# Nanobody design against a transposase IS4-like domain

The target was a transposase IS4-like domain-containing protein from Pseudomonadota.

Target sequence: MKPRNAIKKDLFTADHQHLCDKGLMLKQGTIVDATLNHAPSSTKNAQGERDPDMHQTRKGNQWYFGMKAHIGVDAQSGLVHHVAGTVANVADVTMVDQLLHGEEVDVFGDAGFTGVHKRAEHQSRAVRWWIAMRPGQRKVLTDFADDQQISLVETVKAKVRAKVEHPFRVIKQQFGYLKTRYRGLKKNTTQLMTLFGLANIWLARKALLAGS

Starting nanobody, numbered sequentially along the chain: QVQLVETGGGLVQTGGSLRLSCKASGRTDDIIVVGWFRQAPGKERDFVAKIEFDNDRTTYADSVKGRFTISRDNASNMVYLLMNNLKPEDTAVYYCAAGTLRILPDGSPRIKVYWGQGTQVTVSS

All structures and binding effects described here were predicted by computation, and none was measured.

## G99→A

Predicted affinity increased with G99→A, in the binder's CDR3. Glycine had only grazed L152 and V156 on a target helix, whereas the alanine methyl group rested against L152. That leucine also gained a contact with binder K50 and lost one with binder V113. The methyl probably filled a small hydrophobic gap. This mutant became the template, the design on which further changes were made.

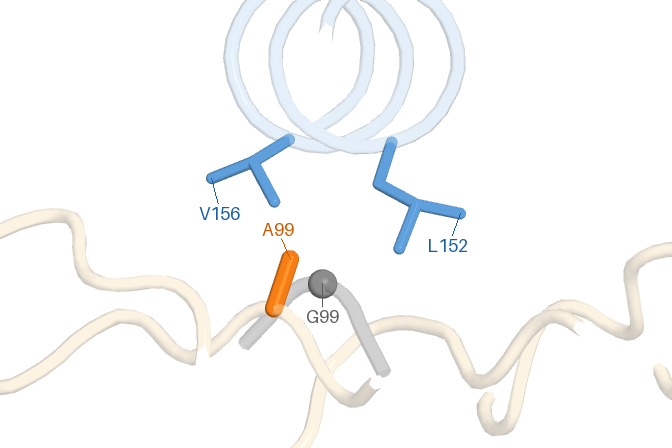
G99→A beside target L152 and V156, with the old side chain gray, the new one orange and target residues blue. Only one of the repeated predictions is pictured each time, with dashes for its possible hydrogen bonds; only those that persist from model to model count as bonds in the text.

## D106→G

The modelled interaction got much stronger with D106→G in CDR3. The binder's aspartate had hardly reached Q28 in a target loop, but glycine formed a main-chain hydrogen bond with it. Binder P109 traded its contact with the target's own D106 for target A75 and V160, and binder I111 reached target K157. Removing the aspartate, with its charge and backbone preferences, may have let CDR3 settle closer. The change joined A99 in the template.

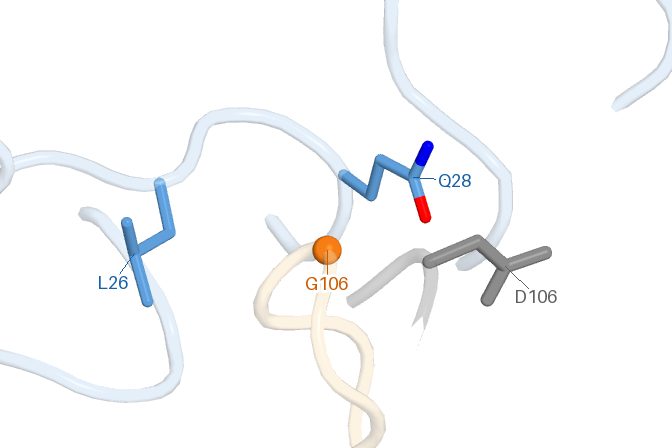
D106→G in the binder, with target L26 and Q28.

## A99→E

A99→E came out far behind in the prediction. Alanine had sat against target L152, but the mutant could not be placed reliably on the target, so its contacts were unknown. A long, charged side chain plausibly fitted poorly against this hydrophobic part of the helix. The template kept A99.

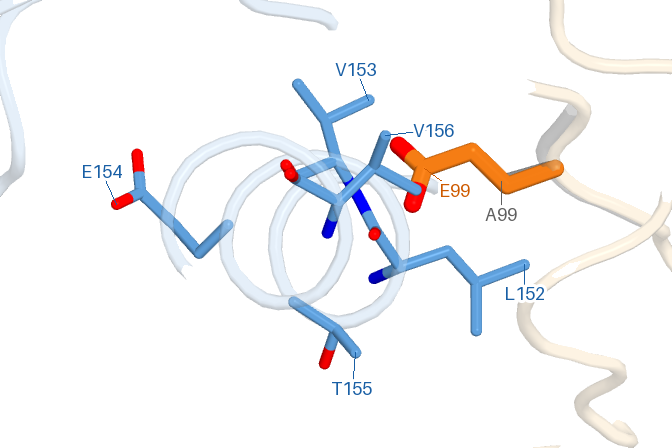
A99→E laid onto the template's pose, with target residues L152 through V156.

## P109→S

P109→S in CDR3 left predicted affinity about the same. Proline had touched target A75, F108 and V160. Serine gave up those contacts and made hydrogen bonds involving the backbone with target D106 and R128. Nearby, binder S108 lost its hydrogen bond to target D106, while binder R110 no longer lay close to the like charge of target R128. The gains and losses may have cancelled, and the change was not kept.

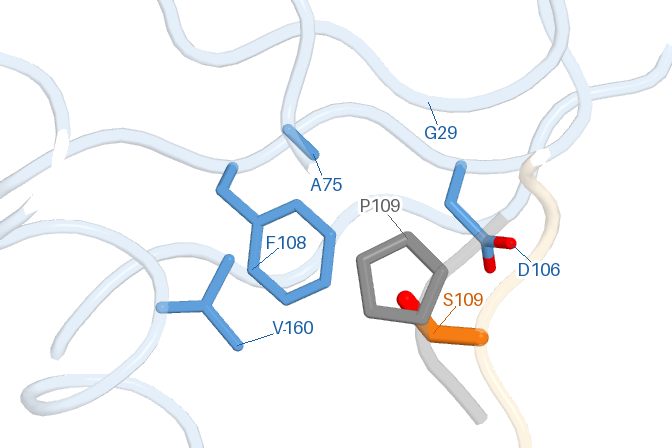
P109→S, with target G29, A75, D106, F108 and V160.

## I32→Y

In CDR1, I32→Y was expected to hurt badly. Isoleucine had lain against target V156 and K159, and tyrosine kept only K159. The binder's framework contacts also shifted: F37, E44 and R45 engaged target F144 or A145, while R45 left target Q148 and F47 left target S151. This suggested that the bulky ring had displaced the binder along the helix. The template retained I32.

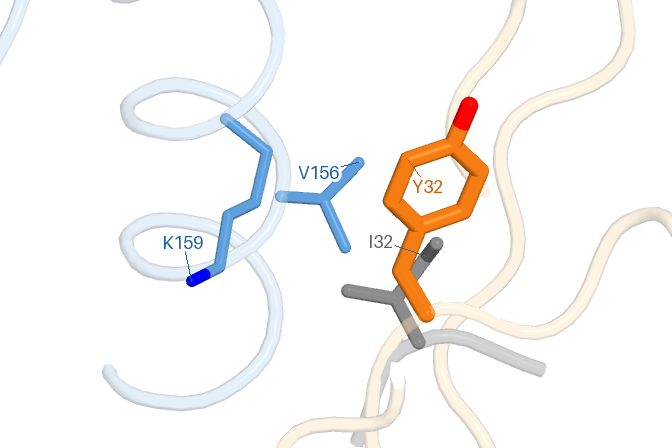
I32→Y next to target V156 and K159.

## I103→P + P109→F

Together, the CDR3 changes I103→P + P109→F came out ahead in the prediction. Proline at 103 touched target Q76, as isoleucine had. Phenylalanine at 109 kept the old contacts with target A75, F108 and V160, added Q76, and made backbone hydrogen bonds to target D106 and R128. New backbone hydrogen bonds also linked binder L104 to target Q76 and binder G107 to target G29.

Phenylalanine thus combined the nonpolar contacts of the original P109 with the hydrogen bonds seen for serine, and P103 may have stiffened the loop. Neither change was tested alone, so the credit could not be divided. Both entered the template.

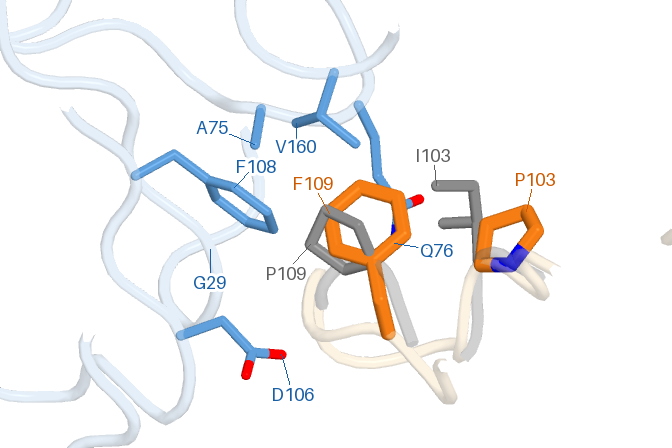
I103→P + P109→F, with target G29, A75, Q76, D106, F108 and V160.

## D54→E

Lengthening an acid in CDR2, D54→E, made little difference to the modelled interaction. Aspartate had both leaned on target K159 and formed a salt bridge with it. Glutamate kept only the bridge, and binder E52 lost its own bridge and contact with that lysine. One acidic partner for K159 was apparently enough here. D54 stayed.

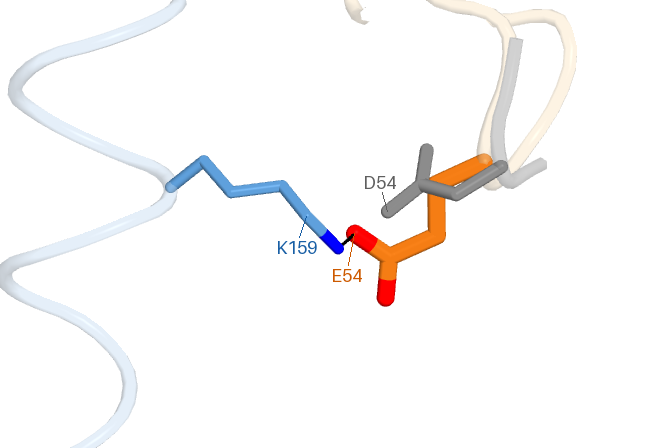
D54→E beside target K159.

## G107→L

Predicted affinity fell sharply with G107→L in CDR3. Glycine had made backbone hydrogen bonds to target G29 and Q76, whereas leucine merely brushed target Q28 and V105. The neighboring bonds from binder L104 to target Q76 and from binder G106 to target Q28 also disappeared, and a new one from binder S108 to target R128 did not compensate. The loop probably needed glycine's small size or conformational freedom to lie against the target. The change was dropped.

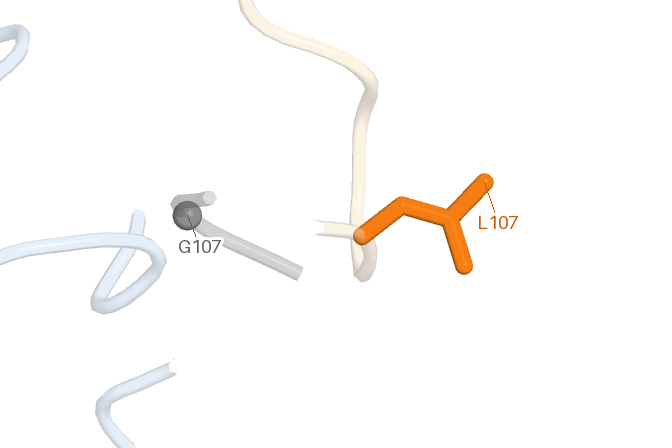
G107→L, with the template laid onto the mutant's pose and no target residue near enough to be drawn.

## G106→Q

G106→Q was roughly neutral in the prediction. Glutamine preserved glycine's main-chain bond with target Q28, added one with K27, and laid its side chain against Q28. Binder S108 also gained a hydrogen bond to target Q28, yet these additions brought no clear benefit. Since a larger residue was tolerated, the earlier gain at 106 seemed to come from removing aspartate more than from introducing glycine. The template was unchanged.

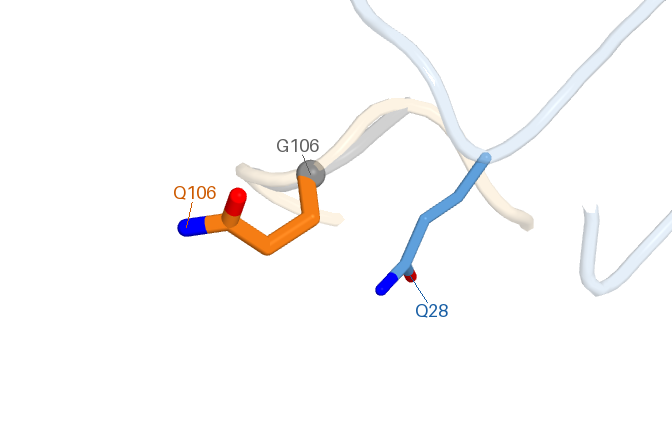
G106→Q against target Q28.

## A99→Q

The modelled interaction became far weaker with A99→Q. In place of alanine's defined contact with target L152, the prediction gave no trustworthy arrangement of the complex. Glutamine resembles glutamate in size but is uncharged, so charge alone was unlikely to explain the trouble at 99. Length or polarity was the likelier cause, and alanine remained.

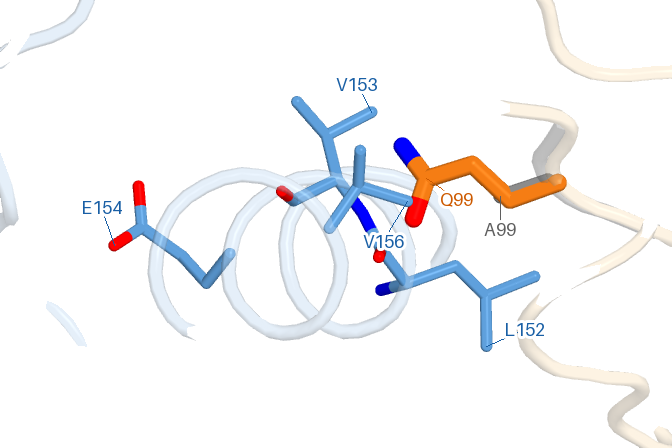
A99→Q laid onto the template's pose, with target L152, V153, E154 and V156.

## A99→T

A99→T decreased predicted affinity, though less severely than the longer side chains had. Threonine touched target V156 instead of L152, and binder V113 lost its contact with target Q149. Even a short, branched side chain seemed too much for a space that suited a methyl group. The template again kept A99.

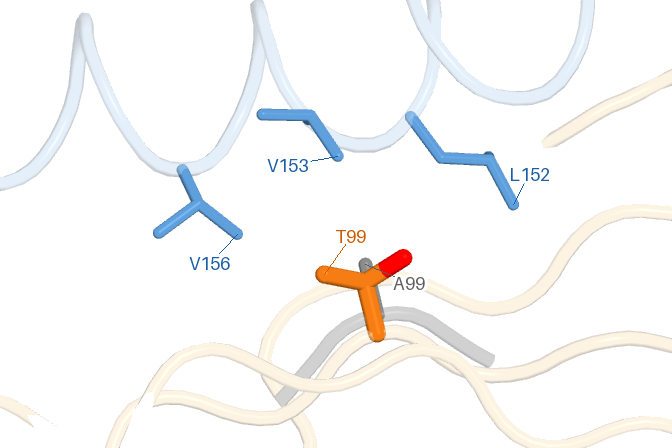
A99→T among target L152, V153 and V156.

## G106→Y

With G106→Y, predicted affinity was essentially unchanged. Like glutamine, tyrosine extended glycine's main-chain bonding from target Q28 to K27 and rested on Q28, to which binder S108 again formed a hydrogen bond. Such different side chains behaving alike suggested that this position worked mainly through its backbone. G106 was retained.

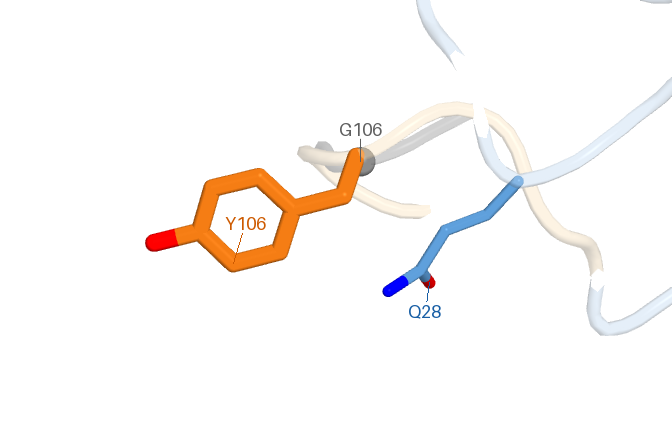
G106→Y against target Q28.

## G107→Y

G107→Y came out behind the template in the prediction. Tyrosine leaned on target K27 but forfeited glycine's backbone bonds to target G29 and Q76. The loop rearranged, with binder L104 switching its backbone bond from target Q76 to Q28 and binder G106 losing its bond to Q28. As with leucine, a side chain at 107 appeared to disrupt the loop's fit, although the new contacts may have softened the loss. Glycine stayed.

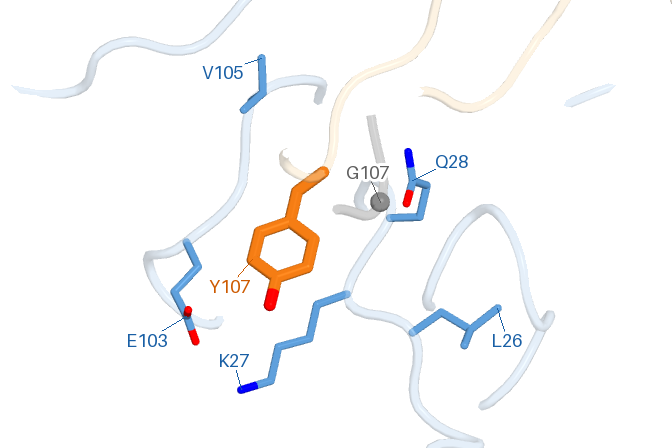
G107→Y, with the template laid onto the mutant's pose and target L26, K27, Q28, E103 and V105 drawn.

## I32→E

The modelled interaction was about as strong with I32→E as without it. Glutamate kept isoleucine's contact with target K159, without forming a salt bridge, and lost the one with V156. That loss was evidently affordable, which pointed to bulk as the more likely problem with tyrosine at 32. The change was not adopted.

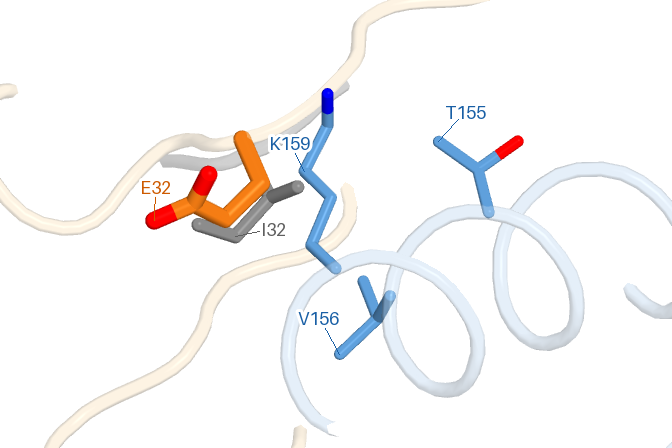
I32→E near target T155, V156 and K159.

## S108→T + F109→H

The CDR3 pair S108→T + F109→H was expected to hurt considerably. Threonine kept serine's contacts with target Q28 and V105 but lost the backbone hydrogen bond to Q76. Histidine retained the bonds to target D106 and R128 and the contact with target F108, but no longer reached A75, Q76 or V160. Binder G107 also lost its bond to target Q76, and binder K50 its contacts with target L152 and the S151 backbone.

The smaller, more polar ring may have filled the site poorly, or threonine's branch may have distorted the loop. Their effects could not be separated, and neither was kept.

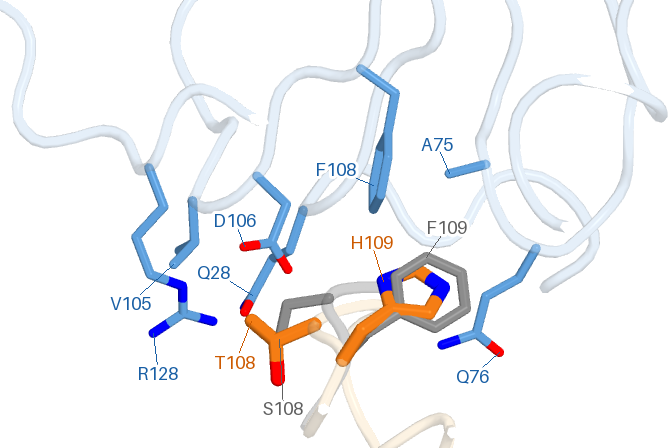
S108→T + F109→H, with target Q28, A75, Q76, V105, D106, F108 and R128.

## The final design

The best design carried G99→A + I103→P + D106→G + P109→F. Its predicted affinity was far above that of the starting nanobody, and its interface was modelled with confidence.

Final sequence: QVQLVETGGGLVQTGGSLRLSCKASGRTDDIIVVGWFRQAPGKERDFVAKIEFDNDRTTYADSVKGRFTISRDNASNMVYLLMNNLKPEDTAVYYCAAATLRPLPGGSFRIKVYWGQGTQVTVSS

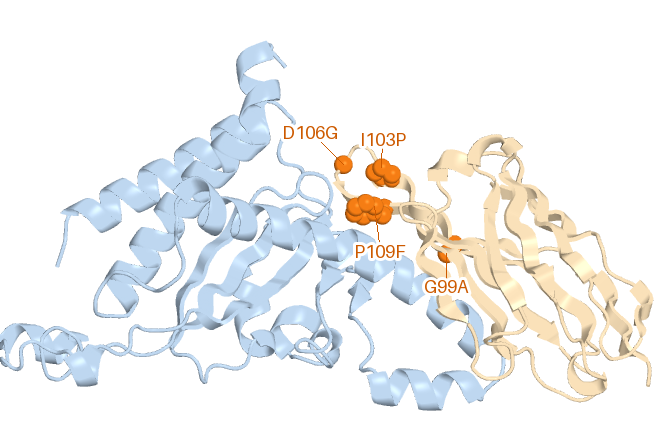
The final complex, with the target pale blue, the binder pale orange and side chains that differ from the start shown as orange spheres.

## What the predictions favored

Along the target helix, the predictions favored nonpolar cover for L152, V156 and V160, supplied by binder V33, F37, A99, L101 and I111. Position 99 was the most demanding: alanine did better than glycine or threonine, and far better than glutamate or glutamine. On the helix's polar residues, binder K50 hydrogen-bonded to S151 and T155, while binder E52 and D54 paired with K159. Either acid served at binder position 54, and position 32 accepted isoleucine or glutamate but not tyrosine.

Around target Q28, G29 and Q76, the predictions favored a close-lying CDR3 backbone, with glycine at binder position 107 and the unbranched S108 left in place. Binder position 106 took glycine, glutamine or tyrosine about equally. F109, favored in combination with P103, supplied a hydrophobic ring against target A75, F108 and V160. The choices to avoid in the binder were anything larger than alanine at 99, aspartate at 106, bulky side chains at 32 or 107, and the pairing of T108 with H109.